The target was a RES domain-containing protein from an unclassified Hydrogenophaga.

Target sequence: MAARAGGKAHTLPAAGGLLFWRLDKDRHLGTWASGEGAFQVGGRWNARGTRVIYGALDPATALLEVAVHAGFAALDAVAHSLVCARWLDIARVKVLPPDAFPDPSWLRPGVPGAAQQAFAAEQMKSHPVLVLPSVVSPRSWNVVIDVAAAAGQLDTVLTERFSLDGRLLG

Starting minibinder sequence: SELEKLRKMYLALFYYAAMMIESERAGNKEALKKYFEKFKSLYKKVRGEEIKTPEEVFEVLGELVEGYMEVQRELERERRQ

Backbone model:
């Protein structure tokens, strides 16, 4: 599968489910799929009080999604692991390319508003998994998953302790 | 092992790509050049190919994910033996 980014349509795999990536603190690995963080504070594509899982289609984007707020050097201060998971039923996944969004400003940096959260919620009524452009890395893709639909659909593929060599942080 | 070394090199490539993207977002041209050169050098070592521009990093991320997953599958086979 060749991933497309930067406004190009993403091609879903023909079989085998959708792989996605997260960087999670080790102390939270037992609950990485709970949607608790998004429930408590809301996110770009979910209103506060809704449980969703966020992920990325590649490890570099997953790292960046965490590190833009904490800094890359801070990732070694608390133990983190790279999680690869799979959503099994590809028919329930919808790709939203940039031209699918009513307001292109939703794909640029900024504080998320209720309108973009409502748009995503409406899309999730028919497809509980959305693949859409990453705002922090617009040539890359994020995944948003409705936790209420996730039972029996998620498979943890690998978990790997992520640790930066101090010399690489230079 | 050779597979463990290769796994670590793939992780470093993802890290350099993320740092390159963040540097570009921040407008830090010096850091962008630094992390692109680190990515380029390691990519040649891992894949045997040279990339010439930062834009090409985005074009190869999918291949890197596939390569990393193959290394992980081979490591899992070794653990079961």
């Amino acid at each position: 599968m060749a991933a497309r980014a930067g406004g190009k349509a993403h091609t879903l795999p023909a079989a085998g489910g959708l792989l996605f990536w997260r960087l999670d603190k080790d102390r939270h690995l037992g609950t990485w799929a709970s949607g608790e963080g998004a429930f408590q504070v809301g996110g770009r594509w979910n209103a506060r009080g809704t449980r969703v899982i966020y992920g990325a289609l590649d490890p570099a984007t997953a790292l960046l999604e965490v590190a833009v707020h904490a800094g890359f050097a801070a990732l070694d201060a608390v133990a983190h692991s790279l999680v690869c998971a799979r959503w099994l039923d590809i028919a329930r996944v919808k790709v939203l390319p940039p031209d699918a969004f009513p307001d292109p400003s939703w794909l640029r940096p900024g504080v998320p508003g209720a309108a973009q959260q409502a748009f995503a919620a409406e899309q999730m009524k028919s497809h509980p998994v959305l693949v859409l452009p990453s705002v922090v890395s617009p040539r890359s893709w994020n995944v948003v998953i409705d936790v209420a639909a996730a039972a029996g659909q998620l498979d943890t593929v690998l978990t790997e302790r992520f640790s930066l060599d101090g010399r690489l942080l230079g | 092992s050779e597979l463990e070394k290769l796994r670590k090199m793939y992780l470093a490539l993802f890290y350099y790509a993320a740092m390159m993207i963040e540097s570009e977002r921040a407008g830090n041209k010096e850091a962008l050049k630094k992390y692109f050169e680190k990515f380029k050098s390691l990519y040649k070592k891992v894949r045997g190919e040279e990339i010439k521009t930062p834009e090409e990093v985005f074009e190869v991320l999918g291949e890197l994910v596939e390569g990393y997953m193959e290394v992980q599958r081979e490591l899992e086979r070794e653990r079961r033996q």

All structures and binding effects here were computed, not observed in experiments.

## Design 1: L11A, Y15P, E22R

In the starting binder's first helix, Leu11 lay against target Glu160, Tyr15 against Phe72 and Leu164, and Glu22 against Phe72. The short version for L11A, Y15P and E22R: likely far worse binding. No reliable pose emerged. A mid-helix proline could have distorted the backbone, though its effect was not isolated.

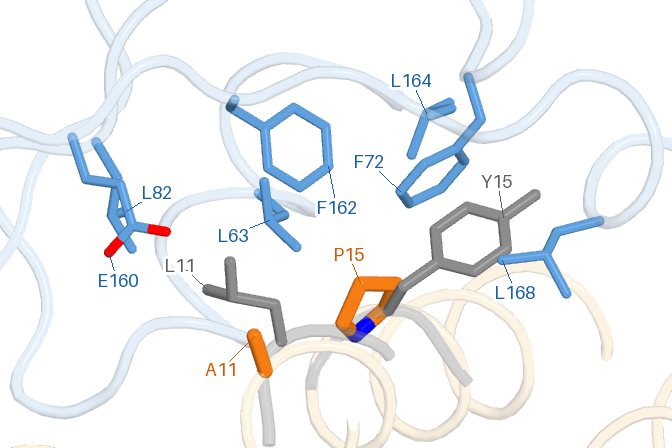
Y15P and L11A are overlaid on the earlier pose near Phe72, Glu160 and Leu164, with old side chains gray, new ones orange and target residues blue. Here and below, any dashes link polar atoms that lie close in one sampled model; the text goes by what most predictions agree on, which may be fewer bonds.

## Design 2: L11R, A18T, E66A

Binder Leu11 touched target Glu160, and Ala18 touched Ala60 and Phe72; Glu66, in the third helix, had no lasting contact. The variant was predicted to bind far less tightly than the running best. Its placement was uncertain. Threonine's branched side chain may have suited the helical, nonpolar site at 18 poorly.

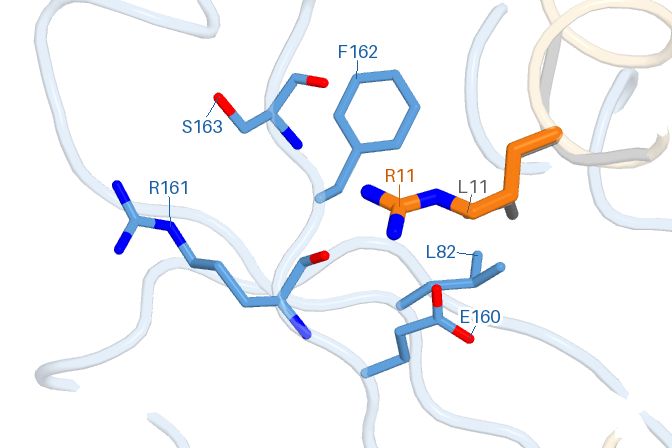
L11R is overlaid on the earlier pose near target Glu160, Arg161 and Phe162.

## Design 3: I21A, E55S, V65Y

Binder Ile21 rested on target Leu64 and Ser137, Glu55 grazed Arg139, and Val65 met Trp21 and Asp58. Predicted affinity for the variant went down sharply, with no dependable pose. Lost packing at 21 or crowding at 65 could have been responsible.

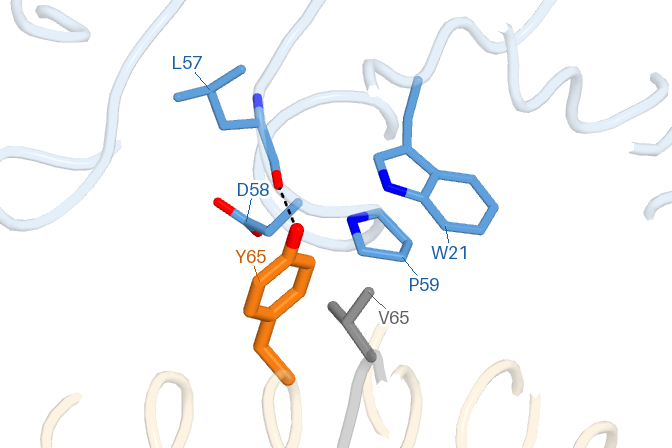
V65Y is shown beside target Trp21, Asp58 and Pro59.

## Design 4: R7Q, A18F, R25L

Binder Arg7 formed a salt bridge with target Glu160, Ala18 touched Ala60 and Phe72, and Arg25 brushed Val68 and Val136. The triple mutant was classed as strongly affinity-reducing in the prediction and could not be placed reliably. Glutamine removed the charge facing Glu160, and phenylalanine may have overfilled alanine's space.

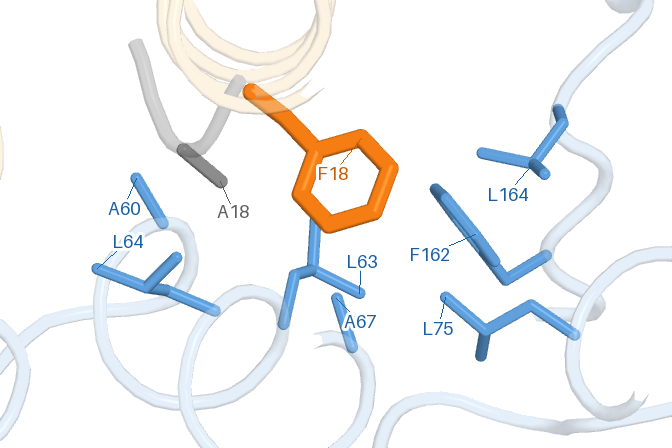
A18F is shown among target Ala60, Leu63 and Leu64.

## Design 5: E22Y

Binder Glu22, in the first helix, lay against target Phe72. The modeled complex suggested that E22Y tightened binding, and it became the running best. Tyr22 covered target Leu64, Ala67, Val68 and Phe72, while binder Tyr16 reached Leu169. An aromatic ring probably suited this hydrophobic patch better than a carboxylate, which is costly to bury.

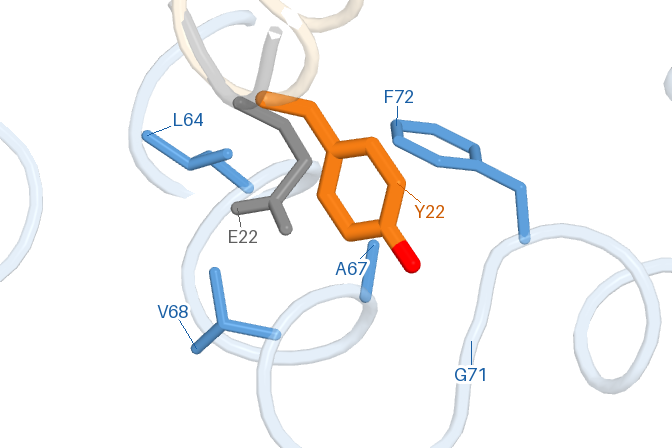
E22Y is shown with target Leu64, Ala67, Val68 and Phe72.

## Design 6: L11Q

Binder Leu11 now sat against target Leu168. As a result of L11Q, predicted affinity was lost. Gln11 hydrogen-bonded to target Glu160 and the Arg161 backbone and touched Phe162, but binder Tyr16, Ala18 and Tyr22 lost Leu169, Leu63 and Ala67, respectively. In this background, the polar bonds apparently did not repay the lost packing.

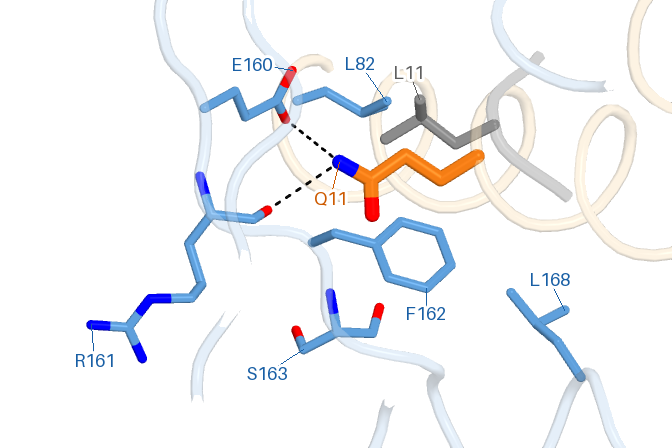
L11Q is shown near target Glu160, Arg161, Phe162 and Leu168.

## Design 7: L11Y, I21L, E59A

Binder Leu11 contacted target Leu168, and Ile21 contacted Leu64 and Ser137; Glu59 had no stable partner. In short, this trio likely bound far worse. Tyr11 spread over target Leu82, Glu160, Phe162 and Leu168, and binder Tyr15 gained contacts too. However, Leu21 missed target Ser137, Tyr16 left Leu169 and Tyr22 left Val68. These mixed changes did not clearly explain so large a drop.

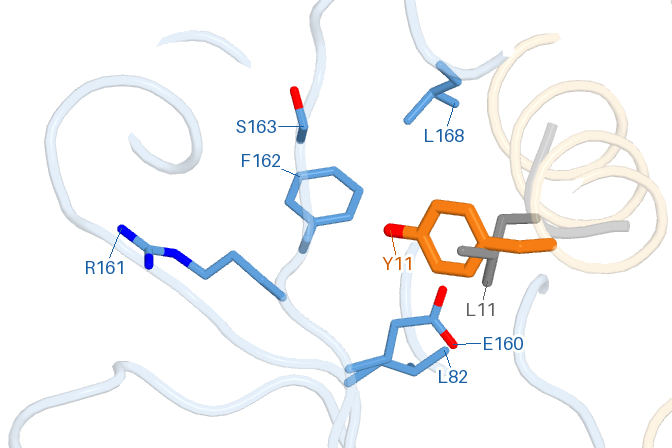
L11Y is shown with target Leu82, Glu160, Phe162 and Leu168.

## Design 8: L11P, F14N, A18T

Along the binder's first helix, Leu11 touched target Leu168, Phe14 covered Pro59 and Ala60, and Ala18 met Ala60 and Leu63. The modeled variant bound much less tightly than the running best and had no trustworthy pose. All three replacements favor helices less, so the main binding helix may have suffered.

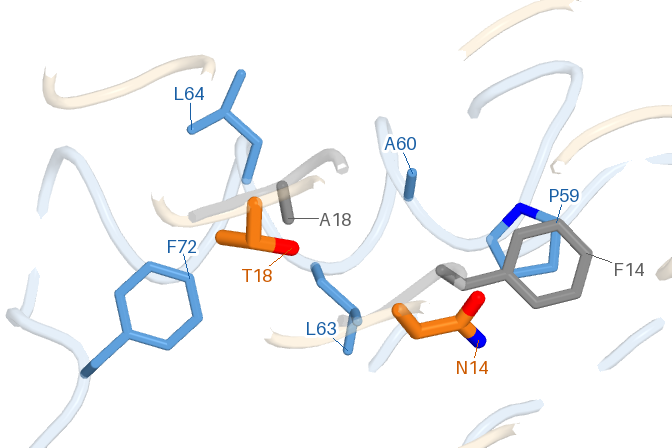
A18T and F14N are overlaid on the earlier pose near target Pro59, Ala60 and Leu63.

## Design 9: F14Y, Y22R, M69Q

Binder Phe14 lay on target Pro59 and Ala60, Tyr22 on the patch around Phe72, and Met69 on Trp21, Cys84 and Leu158. Predicted affinity fell steeply, and the pose was unreliable. Each mutation brought more polarity to a nonpolar contact, a plausible shared cause.

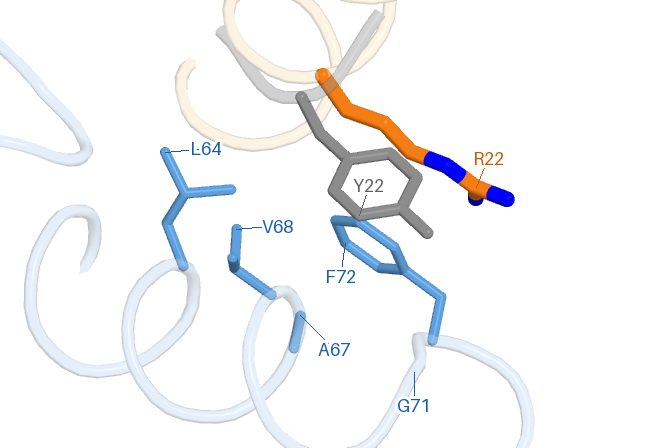
Y22R is shown beside target Leu64, Val68 and Phe72.

## Design 10: Y22F, Y68F, Q72L

Binder Tyr22 covered target Leu64, Ala67, Val68 and Phe72. In the third helix, Tyr68 touched target Trp21 and Gln72 touched Leu158, and both hydrogen-bonded to Glu160. The computed classification for this mutant was affinity-reducing. Binder Phe22 lost Ala67, while Phe68 and Leu72 kept their packing but could not hydrogen-bond, perhaps leaving the target's carboxylate short of partners.

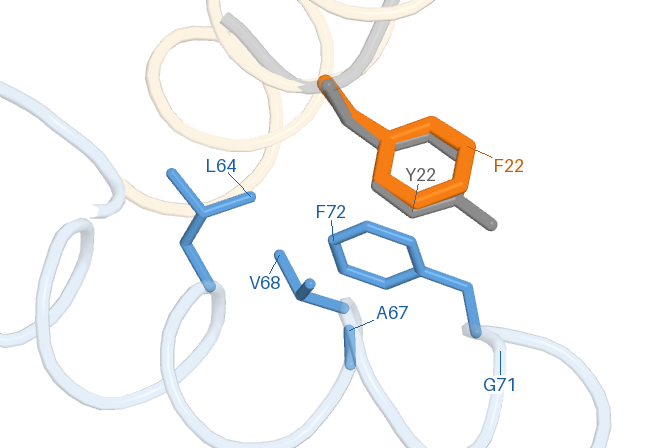
Y22F is shown with target Leu64, Ala67, Val68 and Phe72.

## Design 11: Y22F, V65T, Q72L

Binder Tyr22 and Gln72 began with the same contacts, and Val65 touched target Trp21 and Asp58. The modeled complex suggested that these mutations loosened binding. Binder Thr65 met Trp21 and Pro59, and Tyr68 also reached Pro59. The Ala67 contact and Gln72's hydrogen bond vanished again, casting suspicion on the shared Y22F and Q72L without separating them.

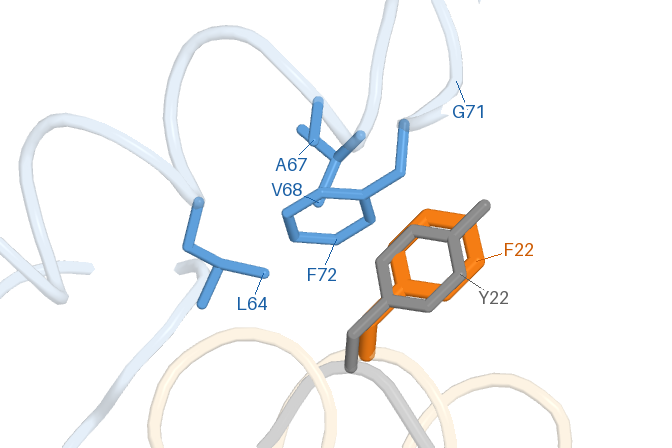
Y22F is shown against target Leu64, Val68 and Phe72.

## Design 12: L11Q, Y16L, M69I

Binder Leu11 touched target Leu168, Tyr16 touched Leu169, and Met69 spanned Trp21, Cys84 and Leu158. With these mutations, predicted affinity was gained, making this the running best.

Gln11 hydrogen-bonded to the target backbone at Arg161 and Ser163 and leaned on Phe162. Leu16 held Leu169, and Ile69 kept only Trp21. Binder Arg7 also bonded to the Arg161 backbone, Met9 reached Leu168 and Tyr15 reached Leu75, although contacts from Phe14, Ala18 and Tyr22 thinned. Since L11Q alone had fared worse, the gain seemed to need one or both companions, perhaps because Leu16 preserved the Leu169 contact.

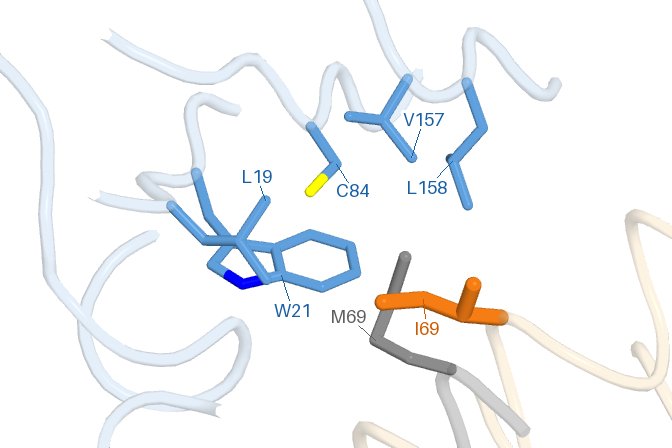
M69I is shown near target Trp21, Cys84 and Leu158.

## Design 13: A18G

Binder Ala18 nestled against target Ala60. The short version for A18G: likely far worse binding. Gly18 only skimmed target Ala60 and Leu64, and binder Tyr15 lost Phe72. Removing the methyl probably left a gap and weakened the helix. With the earlier threonine and phenylalanine designs, this suggested a site sized for alanine, though only glycine was tried alone.

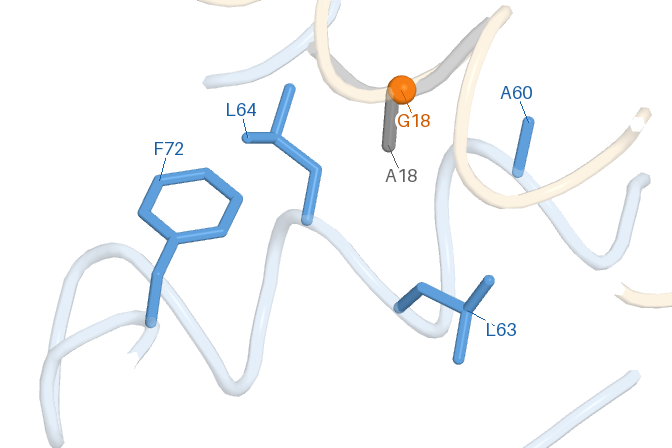
A18G is shown beside target Ala60, Leu64 and Phe72.

## Design 14: F14N, I21L, L42F

Binder Phe14 touched target Pro59, Ile21 touched Leu64 and Ser137, and second-helix Leu42 grazed Leu168. The variant was predicted to bind far less tightly than the running best. Asn14 stayed on Pro59 and Phe42 engaged Leu168, but Leu21 again missed Ser137. Despite some gains elsewhere, binder Arg7 and Gln11 lost their bonds to the Arg161 backbone, and Met9 left Leu168. Losing the ring at 14 or isoleucine's shape at 21 may have shifted the helix.

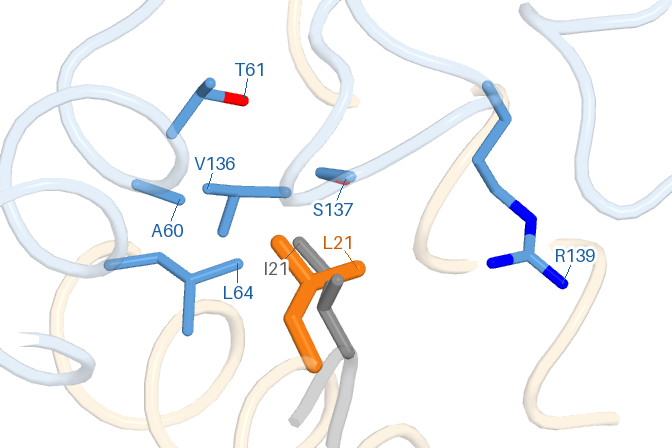
I21L is shown near target Leu64, Val136 and Ser137.

## Design 15: M9A, F58Q, Q72A

Binder Met9 rested on target Leu168, Phe58 on Arg139, and Gln72 on Leu158 and Glu160. Predicted affinity stayed about the same, and the mutations were not kept. Ala9 hardly reached Leu168, but Gln58 and Ala72 retained their contacts, and binder Tyr68 and Ile69 picked up Glu160 and Leu158. The original side chains seemed replaceable in this background.

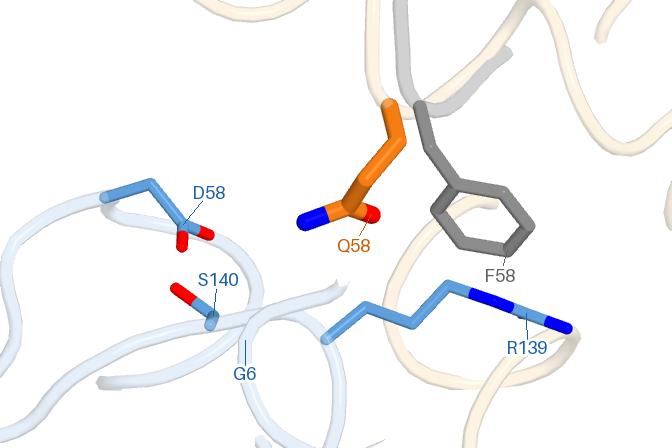
F58Q is shown beside target Asp58 and Arg139.

## Design 16: K8T

Binder Lys8 only brushed target Ser163 and Leu168. K8T was classed as roughly affinity-neutral in the prediction and was not carried forward. Thr8 grazed target Asp165 and Leu168, and binder Arg7 lost its backbone bond to Arg161. Position 8 was probably too peripheral to matter much.

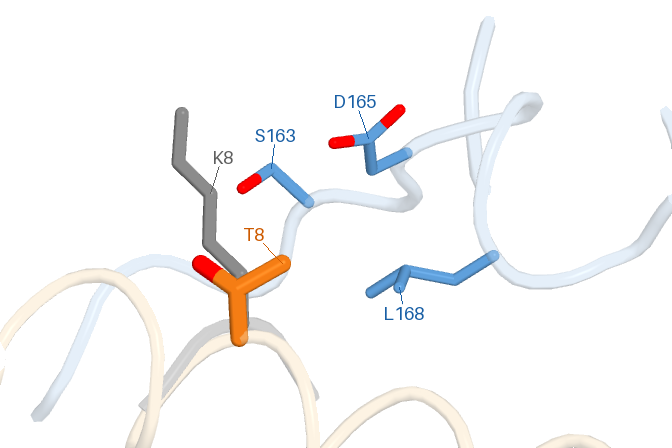
K8T is shown near target Ser163, Asp165 and Leu168.

## Design 17: R7K, K38V, V65T

Binder Arg7 paired with target Glu160 and hydrogen-bonded to the Arg161 backbone. Second-helix Lys38 bonded to the backbone of Leu169 and Gly170, and Val65 touched Trp21 and Pro59. The modeled complex suggested that the mutations tightened binding, and they were kept.

Lys7 retained the salt bridge without the backbone bond, Val38 packed against Leu169 and Gly170, and Thr65 kept valine's contacts. Binder Phe14 regained target Ala60, Ala18 moved from Ala60 to Leu64 and Phe72, and Tyr68 lost Leu158. Added nonpolar packing may have helped, but no mutation was isolated, and V65T had also appeared in a design predicted to be weaker.

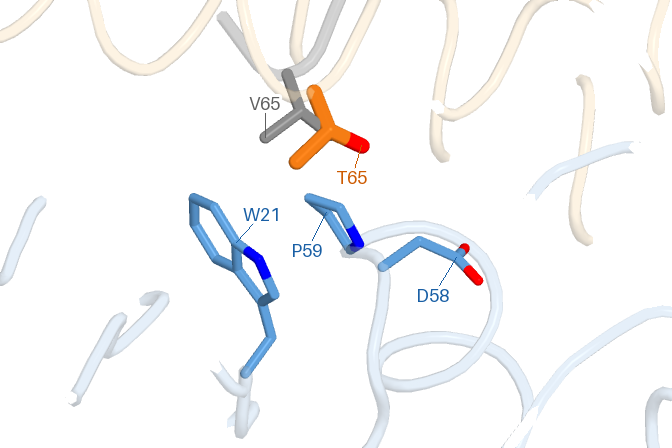
V65T is shown with target Trp21, Asp58 and Pro59.

## What the predictions favored

Design 17 was the overall best, with a confidently modeled interface and far better predicted binding than the start. It carried R7K, L11Q, Y16L, E22Y, K38V, V65T and M69I.

Final sequence: SELEKLKKMYQALFYLAAMMIYSERAGNKEALKKYFEVFKSLYKKVRGEEIKTPEEVFEVLGELTEGYIEVQRELERERRQ

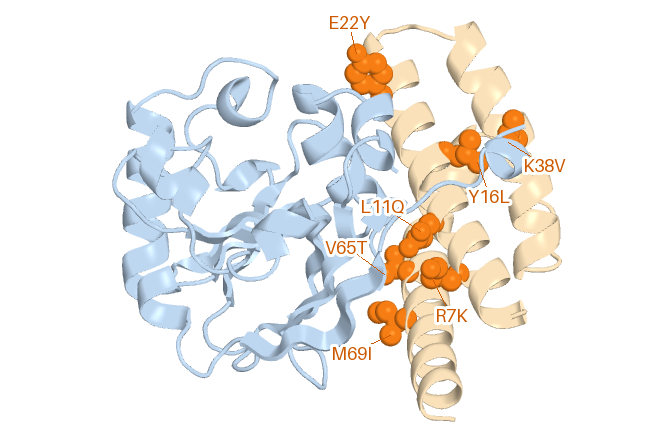
The final complex is shown with the target pale blue, the binder pale orange and side chains differing from the start as orange spheres.

The predictions favored a first helix matched to the target's hydrophobic surface: Phe14 on Pro59 and Ala60, Tyr15 on Phe72 and nearby leucines, and Ile21 on Leu64 and Ser137. Single mutations gave the clearest support to alanine at binder position 18 and tyrosine at 22, both against target Leu64 and Phe72.

Around this core, the best design placed a positive charge at 7 against target Glu160, aliphatic residues at 16 and 38 against Leu169, and Thr65, Tyr68 and Ile69 over Trp21. Binder Gln11 hydrogen-bonded to the target backbone but was favored only alongside Y16L and M69I. Binder positions 8, 9 and 58 appeared tolerant.

The predictions disfavored glycine at 18 and, with less certainty because the mutations came in groups, larger residues at 18, proline in the first helix, replacing Phe14 or Ile21, and arginine at 22.